A nanobody against the OmpA-like domain of meningococcal class 4 outer membrane protein

The target is the OmpA-like domain of outer membrane protein class 4 from Neisseria meningitidis serogroup A, serotype 4A. The site is its N-terminal strand, together with neighbouring helical surface and a few loop residues. None of the binders described here has been made or assayed, and their structures and binding effects are all predictions.

Target sequence: YVDETISLSAKTLFGFDKDSLRAEAQDNLKVLAQRLGQTNIQSVRVEGHTDFMGSDKYNQALSERRAYVVANNLVSNGVPVSRISAVGLGESQAQMTQVCEAEVAKLGAKVSKAKKREALIACIEPDRRVDVKIRSIV

Starting nanobody: EVQLVESGGGLVQPGRSLTLSCAASGFTISPKGMGWYRQAPGKQRELVAAIRDGKTRYADSVKGRFTISRDNAKNSIYLQMNSLRPEDTALYYCAASFWYEFYNTKYWGQGTQVTVSS

Numbering runs sequentially along each chain and follows no antibody scheme. In the starting model, the end of CDR3 and the framework after it pair with the target strand as in a beta sheet: binder N104, K106 and W108 make main-chain hydrogen bonds with target S7, T5 and D3, respectively. Between them, binder T105 lies against target E4 and I6 and hydrogen-bonds to E4 and the T5 backbone, while binder Y107 reaches target V2, E4 and R35.

Earlier in the loop, binder F102 nestles among target L8, T12, L13, A25, N28 and L29, and binder Y103 covers target I6 and L8. From the framework, Q44 meets target S92 and Q93, and Q110 meets target Y1. Each candidate is built on and compared with the best design so far, the reference, which is initially this nanobody.

The first candidate carries Y107->K and probably ranks worse. The tyrosine rests on target V2 and E4 and hydrogen-bonds to both E4 and R35. Lysine forms a salt bridge with E4, but gives up V2 and puts a positive charge near R35, while binder Q110 stops packing against target Y1. A neutral, polar ring may suit this mix of charges better.

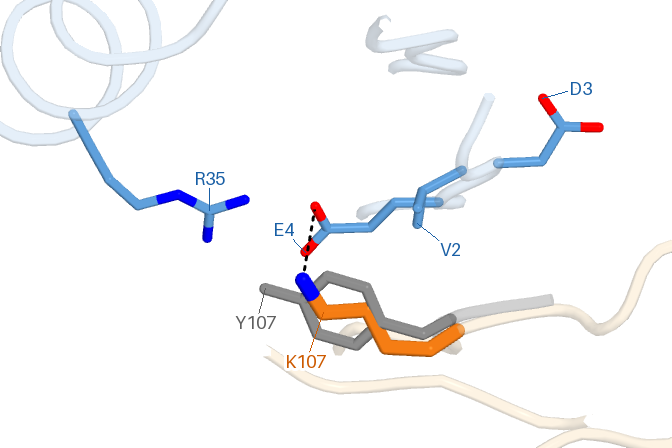
Y107->K beside target V2, D3, E4 and R35, with the old side chain gray, the new one orange and target residues blue. These views use one predicted model apiece and draw its polar contacts as dashes; the text goes by what most predictions agree on, which may be fewer bonds.

With F102->Y, predicted affinity falls sharply. Phenylalanine occupies the leucine-rich pocket around target L8, L13 and L29, whereas the tyrosine variant cannot be placed reliably on the target. Presumably the added hydroxyl finds too little room, or no partner to repay the cost of burying it.

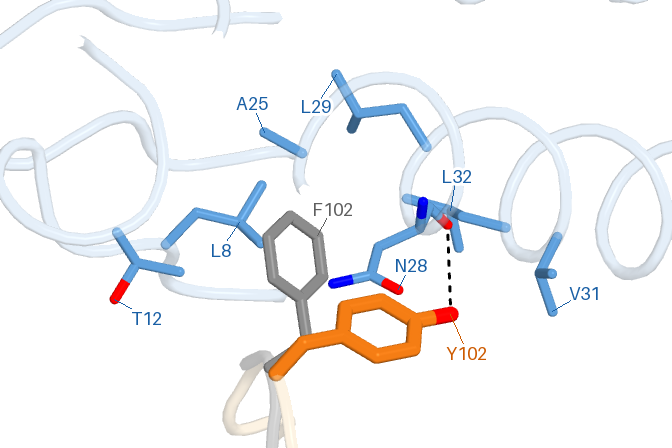
F102->Y with target L8, T12, A25, N28, L29, V31 and L32.

The edit N104->E underperforms in silico. The main-chain bond to target S7 survives, but neighbouring binder T105 loses its packing on target E4 and I6 and its bond to the T5 backbone. An acid may be unwelcome along a target strand that already carries D3 and E4, although no direct repulsion appears.

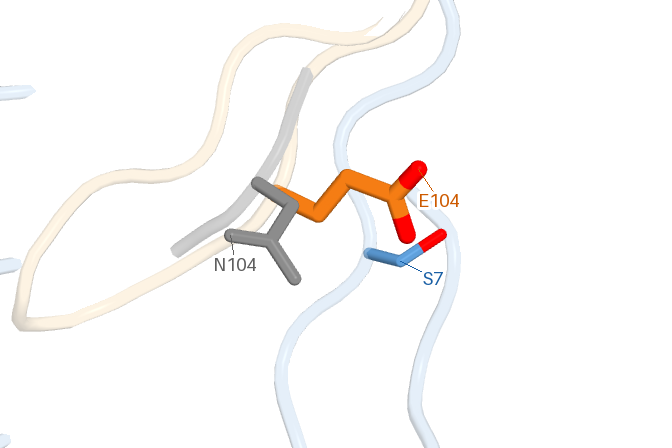
N104->E opposite target S7.

At the same position, N104->V probably ranks worse. Valine keeps the pairing with target S7, and the only loss is the bond from binder T105 to the target T5 backbone. Beta-branched residues generally favor strands, but that brings no evident benefit here.

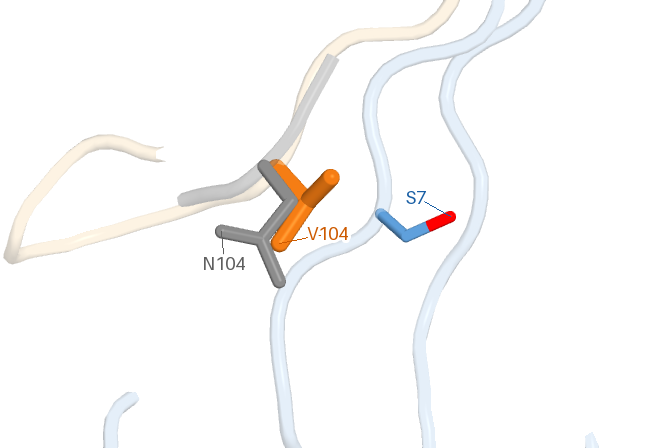
N104->V opposite target S7.

Next comes T105->F, and the modelled interface deteriorates severely. Threonine fits against target E4 and I6 while hydrogen-bonding to the strand; with phenylalanine, no dependable binding arrangement emerges. A broad, rigid ring may be hard to accommodate so close to the paired backbones.

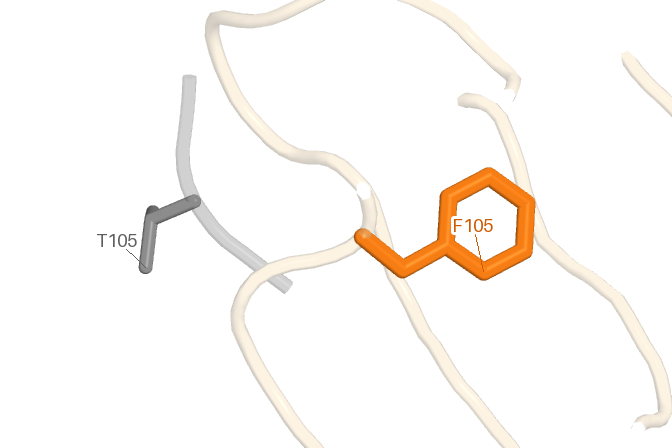
T105->F, with the earlier binder superimposed on the new pose.

Combining T105->I with K106->T leaves predicted affinity about level. Isoleucine keeps the contact with target I6 but lacks the threonine's hydrogen bonds, and binder Y107 loses its bond to target E4. The new T106 pairs with target T5 as lysine does. Either those polar losses cost little or one edit offsets the other, and the reference is unchanged.

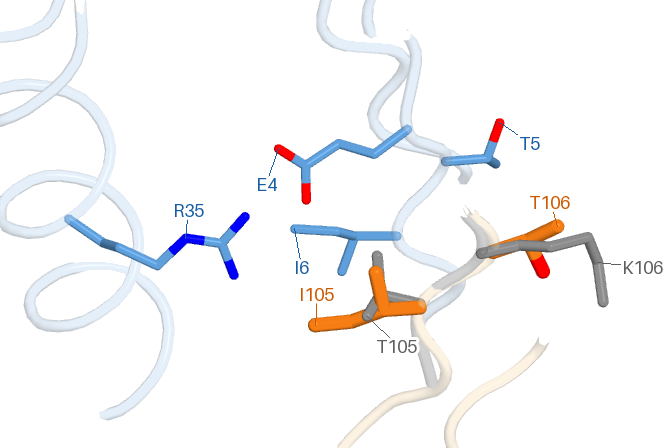
T105->I and K106->T with target E4, T5, I6 and R35.

The candidate with K106->D ranks far worse. Lysine's only contact is through its main chain, to target T5, yet with aspartate the model cannot settle on a complex. Aspartate is a poor strand former and adds negative charge near an acidic stretch of the target, either of which could undermine the pairing.

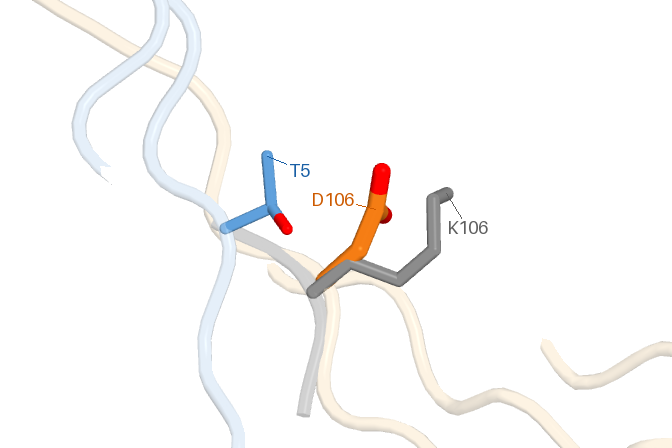
K106->D opposite target T5.

With T105->R, the ranking hardly moves. Arginine still touches target I6 and replaces the threonine's hydrogen bonds with a salt bridge to target E4, but it also approaches the like charge of target R35. Binder Y107 loses its bond to E4, and binder Q110 lets go of target Y1. Gains and losses appear to cancel, and the edit is not kept.

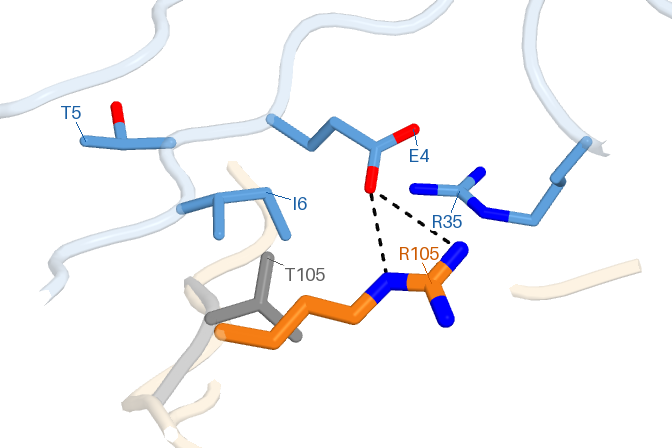
T105->R with target E4, T5, I6 and R35.

When N104->K and T105->S are made together, predicted affinity rises. Lysine preserves the main-chain bond to target S7. Serine keeps a hydrogen bond to target E4, while shedding the threonine's packing and its bond to the target T5 backbone. These contacts do not explain the gain. Positive charge may complement the acidic strand, or the smaller residue may sit more easily, but neither edit can be credited alone. Both are carried forward in the new reference.

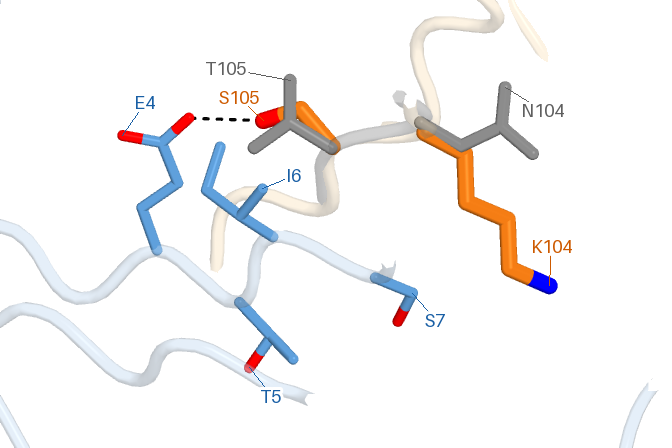
N104->K and T105->S along target E4, T5, I6 and S7.

On that background, F102->L with K106->S underperforms by a wide margin in silico. Leucine touches target T12, E24 and N28, having lost L8, L13, A25 and L29, the hydrophobic part of the pocket. Serine maintains the pairing with target T5, and binder Q44 picks up a bond to the target S92 backbone. The poorly filled pocket is the likelier cause, though the serine may contribute.

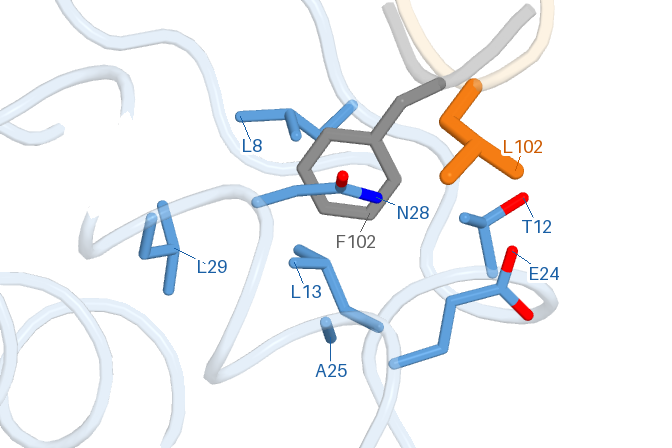
F102->L among target L8, T12, L13, E24, A25, N28 and L29.

The single edit K106->Y ranks about even with the reference. The main-chain bond to target T5 persists. At the periphery, binder E1 meets target V2, and binder Q44 bonds to target Q95 and the S92 backbone, without evident net benefit. Position 106 seems to have room for a large neutral side chain, but lysine stays in the reference.

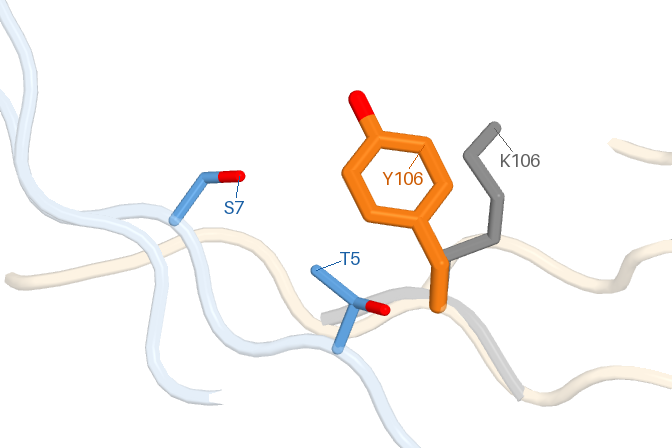
K106->Y near target T5 and S7.

For S105->T together with K106->E, predicted affinity falls steeply. Threonine recovers its contacts with target I6 and the T5 backbone, and glutamate still pairs with T5. Elsewhere, however, binder F102 loses target L29, binder Y107 loses target V2, and binder W108 loses its hydrogen bond to T5. The edits are not separated here, but the earlier aspartate result points to negative charge at 106 as a liability.

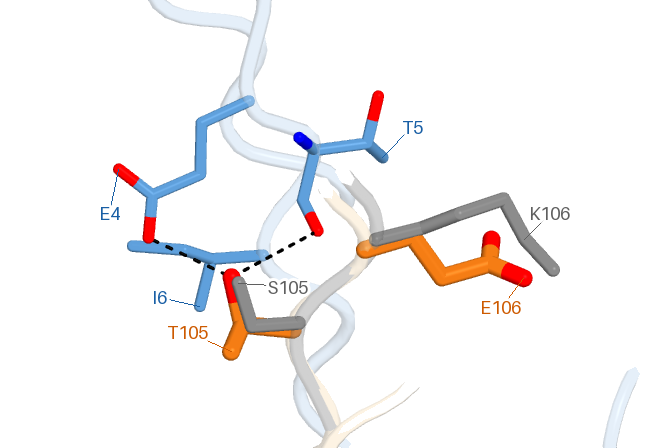
S105->T and K106->E with target E4, T5 and I6.

Another candidate pairs S105->I with K106->T, and the modelled interface deteriorates. Isoleucine trades the hydrogen bond to target E4 for contact with I6, while threonine holds the backbone pairing. Binder W108 gains contact with E4, but binder F102 shifts toward target E24 and away from L8, L13 and A25. The same residues at 105 and 106 are neutral against the starting design; here they face a better reference and displace its serine.

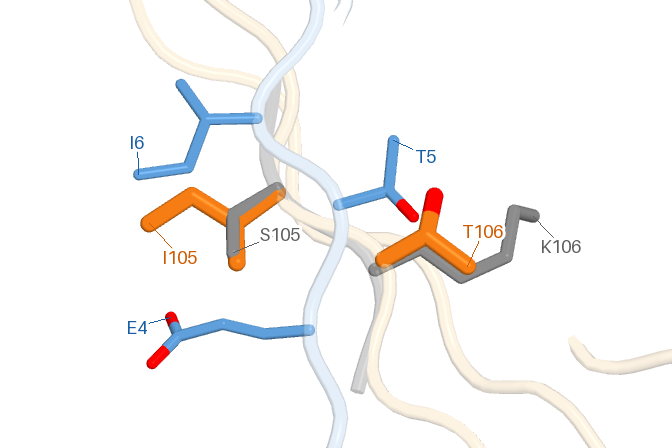
S105->I and K106->T with target E4, T5 and I6.

On its own, S105->E ranks far worse. Serine's hydroxyl bonds to target E4, whereas the glutamate variant yields no trustworthy pose. Repulsion between carboxylates is the natural inference, since the edit would put one acid directly beside another.

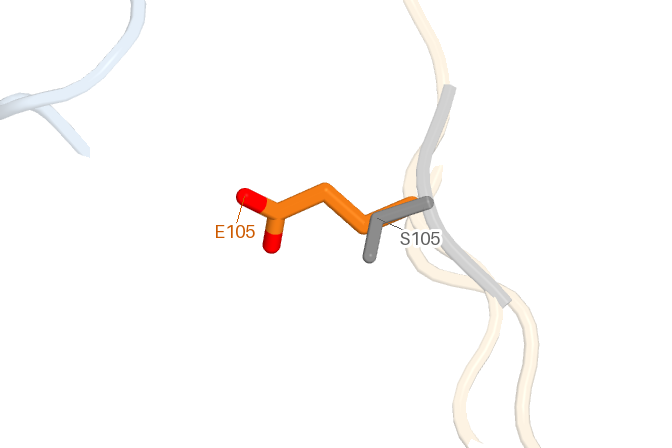
S105->E, with the earlier binder superimposed on the new pose.

With E101->P, the modelled interface improves slightly. Neither residue makes a lasting contact with the target, and the only gain is a bond from binder Q44 to the target S92 backbone. Proline may stiffen the loop just ahead of binder F102, or removing an acid may help; the contacts cannot decide. This candidate becomes the reference.

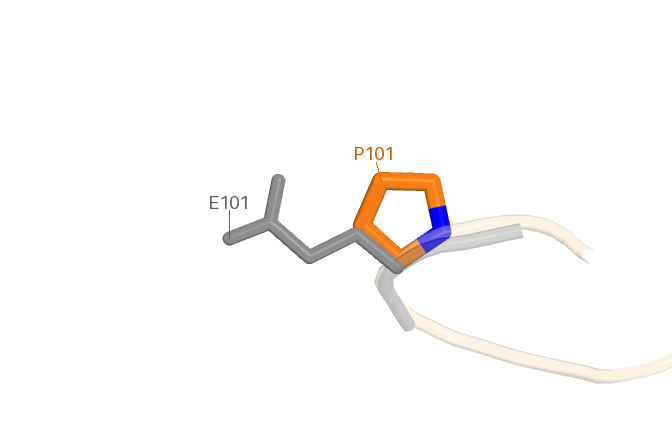
E101->P in the binder's CDR3.

Adding K106->T makes predicted affinity rise a little. The main-chain bond to target T5 is unchanged and binder Q110 loses its bond to the target Y1 backbone, so the contacts offer no explanation. Threonine's preference for strands is a plausible one. The edit is kept, and it suggests that isoleucine is the costly partner when S105->I accompanies it, although the backgrounds differ at 101.

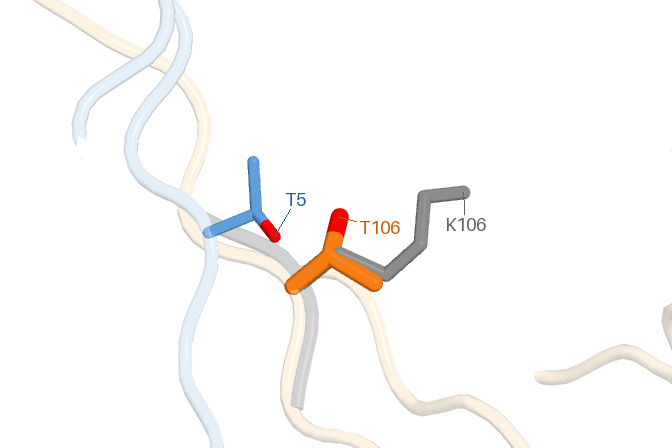
K106->T opposite target T5.

The best design overall carries E101->P, N104->K, T105->S and K106->T. It ranks far better than the start, and its interface is predicted with confidence.

Final nanobody: EVQLVESGGGLVQPGRSLTLSCAASGFTISPKGMGWYRQAPGKQRELVAAIRDGKTRYADSVKGRFTISRDNAKNSIYLQMNSLRPEDTALYYCAASFWYPFYKSTYWGQGTQVTVSS

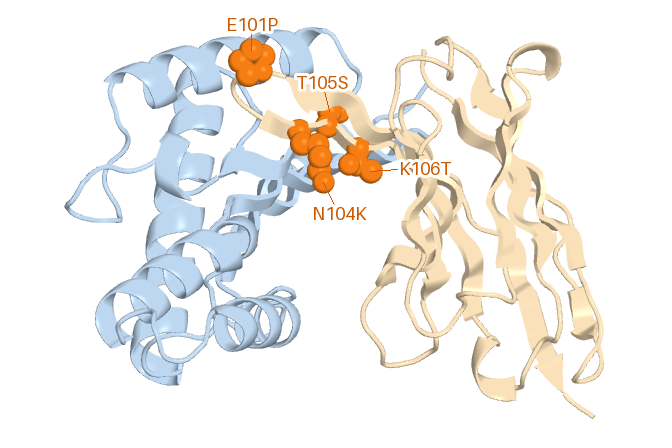
The whole final complex, with the target pale blue, the binder pale orange and side chains that differ from the start as orange spheres.

For this target, the predictions favor a binder that pairs its backbone at 104, 106 and 108 with the N-terminal strand and supports that pairing with aromatic side chains. Phenylalanine is preferred at binder 102, in the leucine-rich pocket, and probably tyrosine at 107, where it can bond to both target E4 and R35. Binder Y103 and W108 also lie against the strand, though neither is varied here.

Along the rest of the loop, the predictions favor proline at 101, lysine at 104 together with a small serine at 105 that bonds to target E4, and threonine at 106, with the proline and threonine bringing only modest gains. They argue against tyrosine, and likely leucine, at 102, and against phenylalanine at 105. Most consistently, they disfavor acids at binder 104 through 106, where every candidate that introduces one ranks worse.